A nanobody series against a DUF4911 domain-containing protein

The nanobody covers a largely helical surface on a DUF4911 domain-containing protein from Desulfobacterales. Two helical stretches and their adjoining loops present aromatic and aliphatic side chains, along with some polar and charged ones. Every structure and binding outcome here is computed, not measured.

Target sequence: MNTVRQYYRVDRHRINMVRFIFEAYEGVAVVTTLDAARGSIVLAVAPGCTETARMVMNDLGRHFLIEPCSAPVKVESNSNEADND

Starting nanobody: QVQLVESGGALVQPGGSLRLSCAASGFTFRVILERWYRQAPGKEREWVAGILVAVNLIKYEDSVKGRFTISRDDARNTVYLQMNSLKPEDTAVYYCAKAAILGGPRDYEYWGQGTQVTVSS

Numbering runs sequentially along each chain and follows no antibody scheme. At the start, the binder's CDR1 reaches across both helices, CDR2 lies around target Tyr25 and the helix bearing Asp59, and CDR3 follows the target from His13 to Phe20. Each trial is compared with the parent sequence, the best design up to that point.

Trial 1 makes L57V in CDR2, and predicted binding is reduced. In the parent sequence, binder Leu57 rests against target Tyr25 and hydrogen-bonds to it through the backbone. The variant has no reliable modelled pose. Valine keeps the same backbone groups, so the likely problem is a shorter, beta-branched side chain that covers the tyrosine less well. Leucine stays.

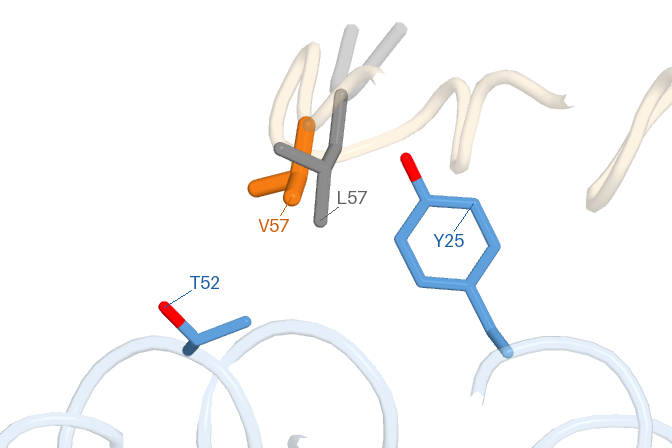
L57V beside target Tyr25 and Thr52, with the old side chain in gray, the new one in orange and target residues in blue. Here and below, any dashes link polar atoms that lie close in one sampled model; the discussion ignores those that don't recur across predictions.

Trial 2, E109D in CDR3, is predicted to boost binding. Both glutamate and aspartate lie against target Phe20, so the charge and the partner are retained with a side chain one methylene shorter. Elsewhere, binder Leu33 picks up target Ala24, while binder Gly50 loses its backbone hydrogen bond to target Tyr25 and binder Ile101 leaves target Phe64. These mixed shifts do not explain the gain. E109D enters the parent sequence.

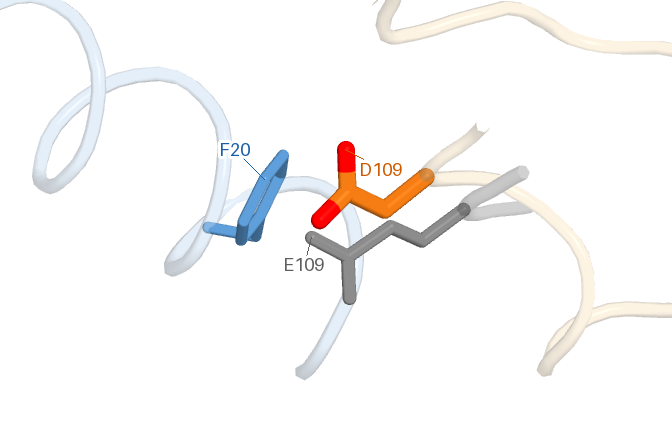
E109D next to target Phe20.

In trial 3 the change is Y108S, and the predicted effect is strongly negative. Binder Tyr108 spreads its ring over target Asn16, Met17 and Phe20, neighbours on one helix. With serine, the model cannot place the nanobody with confidence. Serine offers a hydroxyl but no aromatic surface, which suggests that the ring's size and reach matter here. Tyrosine is retained.

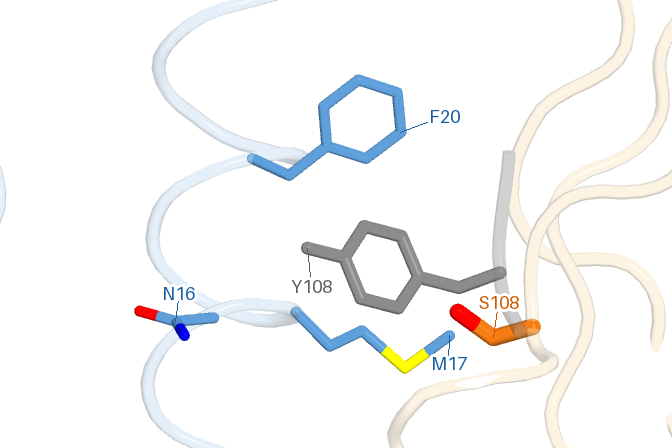
Y108S with target Asn16, Met17 and Phe20.

Trial 4 combines V55L and P105Q, giving a variant much less likely to bind, by the model. In the parent sequence, binder Val55 touches target Thr52 and Met55, and binder Pro105 sits against target His13 and Arg14. No dependable pose emerges for the variant. Leucine may crowd the first site, or glutamine may loosen a CDR3 conformation held by proline, but the two effects cannot be separated. Neither change is kept.

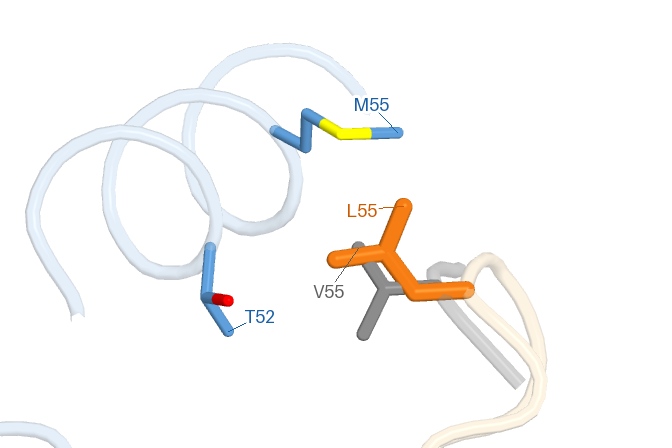
V55L near target Thr52 and Met55, with the variant laid onto the parent's pose.

With A54I and L57M in trial 5, predicted binding is improved. Binder Ala54 contacts only target Asp59, whereas the larger isoleucine also reaches the nonpolar side chain of target Val56. Binder Met57 preserves both the packing and the backbone hydrogen bond with target Tyr25, and binder Leu33 gains contact with target Ile21. Fuller hydrophobic packing is a plausible explanation, with methionine supplying the reach that valine lacked, though neither change is tested alone. Both join E109D in the parent sequence.

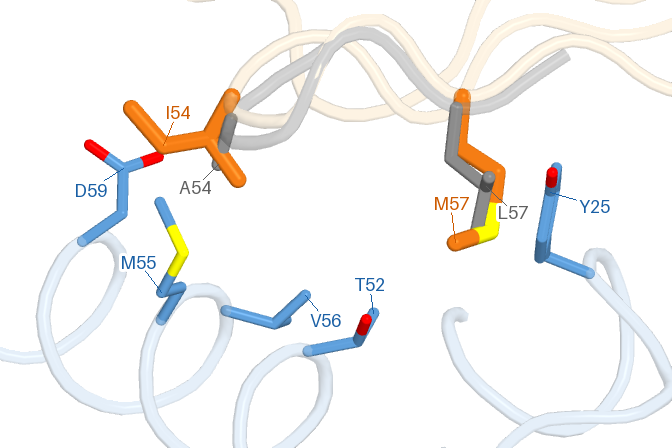
A54I and L57M among target Tyr25, Thr52, Met55, Val56 and Asp59.

Trial 6 pairs L33I with L52H and is predicted to diminish binding sharply. Binder Ile33 meets the same target residues as leucine does: Ile21, Ala24 and Tyr25. Binder Leu52 bridges target Tyr25 and Val56, but histidine holds only the tyrosine. A new contact between binder Val55 and target Thr52 does not compensate. A polar ring in a hydrophobic spot is the more visible suspect, although altered branching at binder position 33 could also contribute. The parent sequence stands.

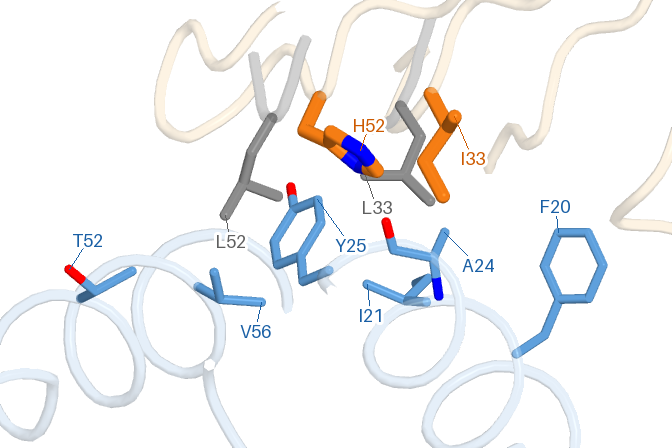
L33I and L52H with target Phe20, Ile21, Ala24, Tyr25, Thr52 and Val56.

Trial 7 introduces K59R and A99K, which together are predicted to be very harmful. Binder Lys59 lies along target Tyr25 and hydrogen-bonds to the backbone of target Glu26, while the small binder Ala99 abuts target Phe20. The variant's placement is too uncertain to read contacts from. A long, charged lysine may not fit against the phenyl ring, and arginine may disturb the hydrogen-bond geometry. Both changes are dropped.

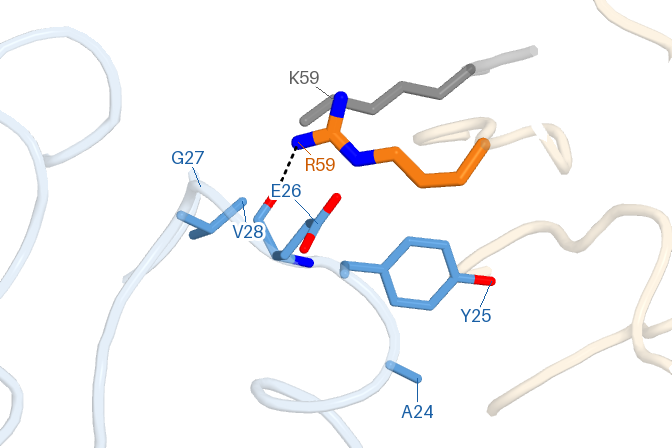
K59R beside the target stretch from Ala24 to Val28.

For trial 8, R30S with G50Y, predicted binding is greatly reduced. Binder Arg30 forms a salt bridge with target Asp59 and leans on target His63, though it also sits near the like charge of target Arg62. Binder Gly50 only grazes target Tyr25. The model settles on no convincing complex for the variant. Serine would give up the salt bridge, and tyrosine may be too bulky for a glycine's space, so either change could be responsible. Neither goes forward.

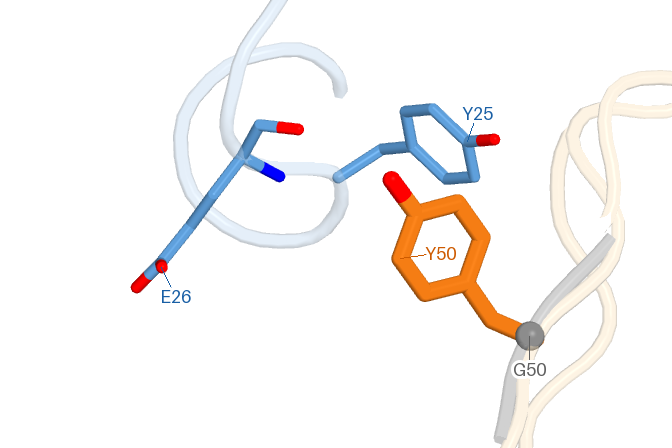
G50Y near target Tyr25 and Glu26, with the variant superposed on the parent's pose.

Trial 9 tests L33N and P105G, and the model finds the variant far less likely to bind. Binder Leu33 normally occupies the nonpolar patch of target Ile21, Ala24 and Tyr25, and binder Pro105 meets target His13 and Arg14. Without a trustworthy pose, the explanation is chemical inference: asparagine would put an amide among hydrophobic groups, and glycine would remove proline's ring and its restraint on the loop. The parent sequence is unaltered.

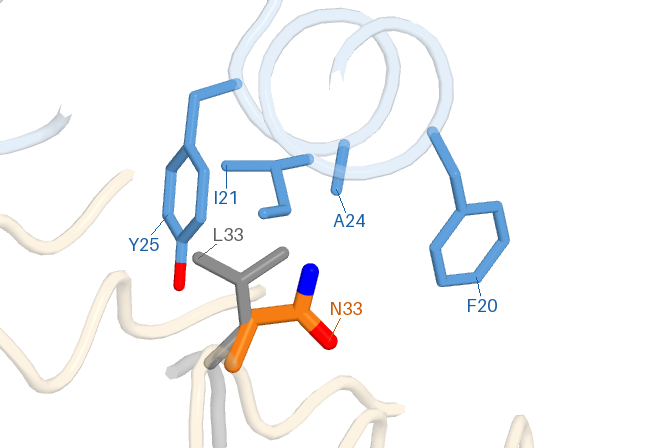
L33N with target Phe20, Ile21, Ala24 and Tyr25.

The single change R35V in trial 10 has a large negative predicted effect. In the current parent sequence, binder Arg35 lies against target Phe20. Valine touches target Ala24 instead, and binder Trp111 comes into contact with the phenylalanine. Farther off, binder Arg30 loses target His63, and binder Lys59 loses its hydrogen bond to target Glu26. Arginine's length and flat, cationic end suit an aromatic partner and may help seat the whole nanobody. It remains in place.

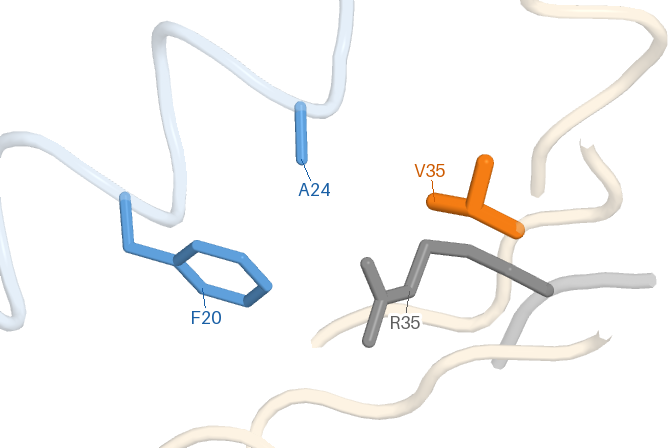
R35V beside target Phe20 and Ala24.

Trial 11 makes P105L alone, which is predicted to diminish binding substantially. Where binder Pro105 nestles against target His13 and Arg14, leucine only brushes the arginine, and the pose shifts. Nonpolar character alone seems insufficient, pointing to proline's compact shape or backbone constraint. This also makes the loss of proline a plausible contributor in trials 4 and 9, without clearing the accompanying changes. Proline is kept.

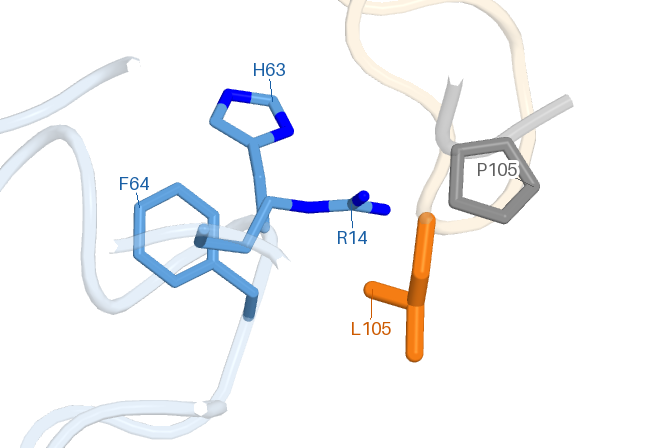
P105L with target Arg14, His63 and Phe64, the old binder laid onto the new pose.

Trial 12 makes R30H in CDR1, and the predicted effect is positive. The salt bridge from binder Arg30 to target Asp59 gives way to a hydrogen bond from histidine, whose ring rests against both that aspartate and target His63. The close approach of like charges at target Arg62 disappears, and binder Val55 gains contact with target Thr52. A mostly neutral histidine probably satisfies the aspartate while avoiding repulsion. R30H is added to the parent sequence.

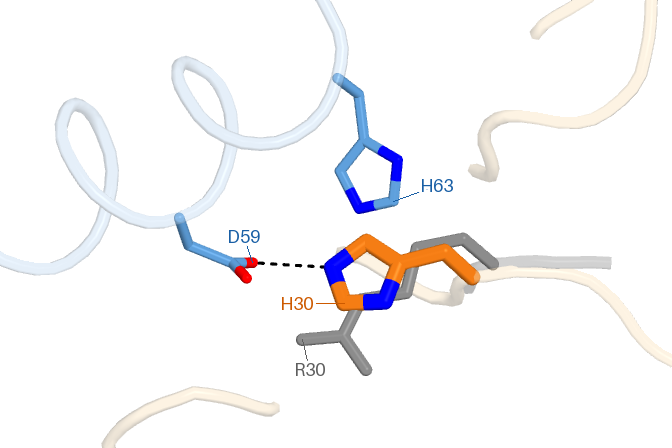
R30H with target Asp59 and His63.

In trial 13, G103K leaves predicted binding essentially unchanged. Binder Gly103 scarcely reaches target Arg14, and lysine finds no lasting partner. Nearby, binder Ile101 gains target Phe64, and binder Arg106 replaces Pro105 against target His13. The loop appears to trade contacts without a net benefit, so the change is not adopted.

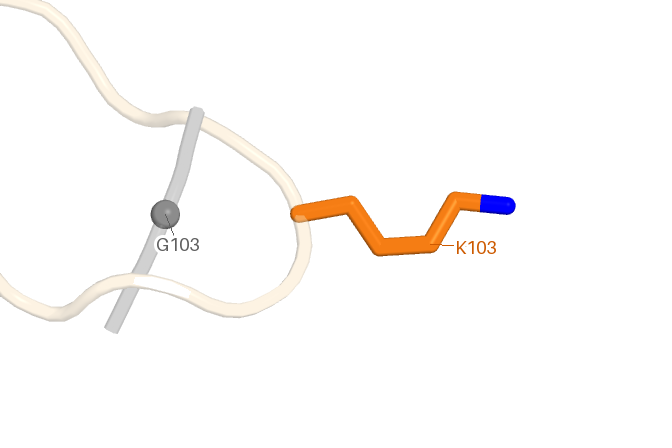
G103K, with the old binder laid onto the new pose and no target residue close enough to draw.

Trial 14 brings K59H together with Y108M and is predicted to be severely harmful. No clear binding pose is obtained. Histidine may be too short to reproduce the hydrogen bond from binder Lys59 to the backbone of target Glu26, and methionine lacks the flat ring that binder Tyr108 lays across target Asn16, Met17 and Phe20. The result fits trial 3 but cannot be assigned to one change. Both are set aside.

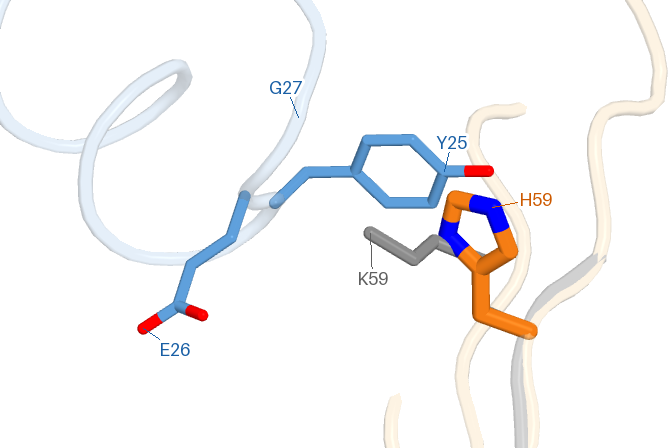
K59H near target Tyr25, Glu26 and Gly27, with the variant placed on the parent's pose.

Trial 15, G103D, is predicted to be about neutral. Aspartate makes no consistent contact in place of glycine's marginal one with target Arg14, and binder Pro105 again loses target His13. Since opposite charges give similar outcomes, a side chain here probably faces solvent. The parent sequence keeps glycine.

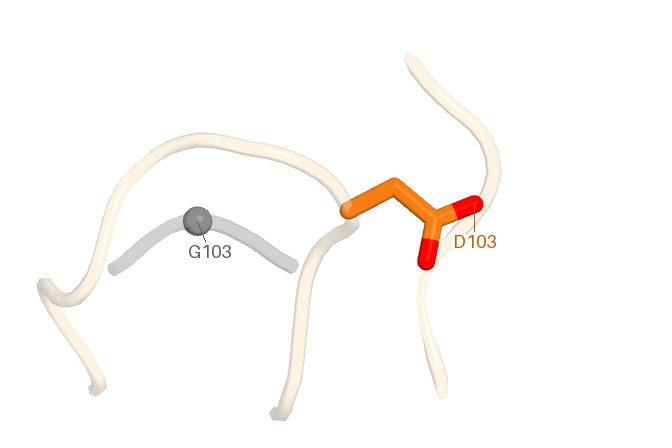
G103D, with the old binder superposed on the new pose and no target residue near enough to show.

With I58H in trial 16, predicted binding is more or less unchanged. Isoleucine and histidine alike only skim target Tyr25. Although its binder neighbours Met57 and Lys59 both engage that ring, position 58 seems to contribute little to the interface. Isoleucine stays.

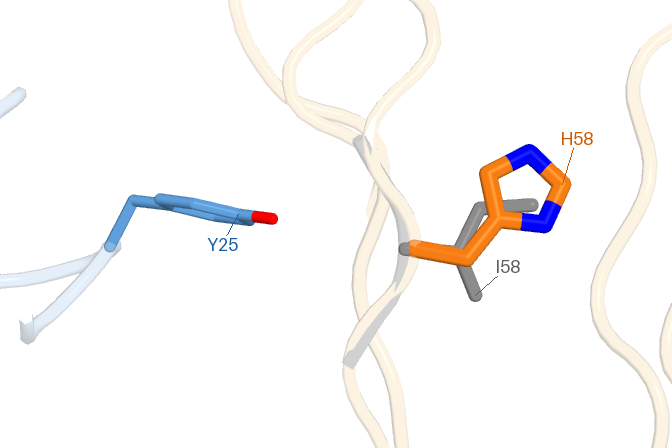
I58H beside target Tyr25.

The best design overall is the variant from trial 12, carrying R30H, A54I, L57M and E109D. By the model it is far more likely to bind than the start, and its interface is predicted with confidence.

Final nanobody: QVQLVESGGALVQPGGSLRLSCAASGFTFHVILERWYRQAPGKEREWVAGILVIVNMIKYEDSVKGRFTISRDDARNTVYLQMNSLKPEDTAVYYCAKAAILGGPRDYDYWGQGTQVTVSS

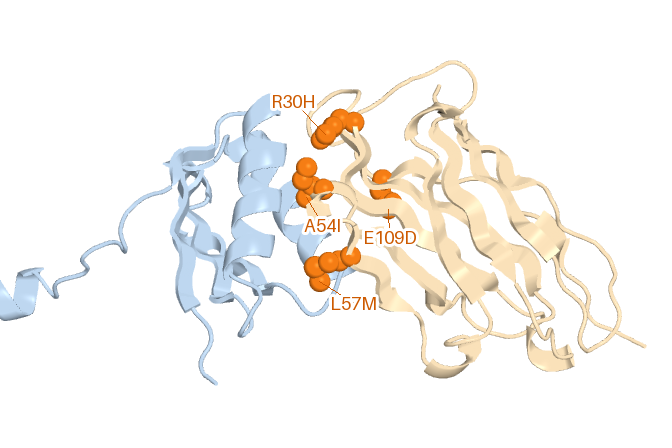
The whole final complex, with the target in pale blue, the binder in pale orange and side chains that differ from the start as orange spheres.

The predictions favor a binder that surrounds target Phe20 and Tyr25 and fills the nonpolar surface beside them. Around target Phe20, they favor the binder's aromatic Tyr108 and long Arg35, and aspartate over glutamate at position 109, with the small Ala99 alongside. Around target Tyr25 and the adjacent helices, the preferred binder has hydrophobic Leu33, Leu52, Ile54, Val55 and Met57, with Lys59 reaching the backbone of target Glu26. Support for that group and for Ala99 comes mostly from paired changes, so the individual preferences are less certain. At the edges, the model prefers binder His30 to arginine beside target Asp59 and His63, and binder Pro105 against target His13 and Arg14.

The clearest things to avoid in the binder are short side chains at positions 35, 57 and 108 and the loss of proline at 105. Paired changes also caution against polar residues at 33 and 52, bulk at 50 and 99, and replacing Lys59. Binder positions 58 and 103 tolerate the substitutions tried, with no predicted gain.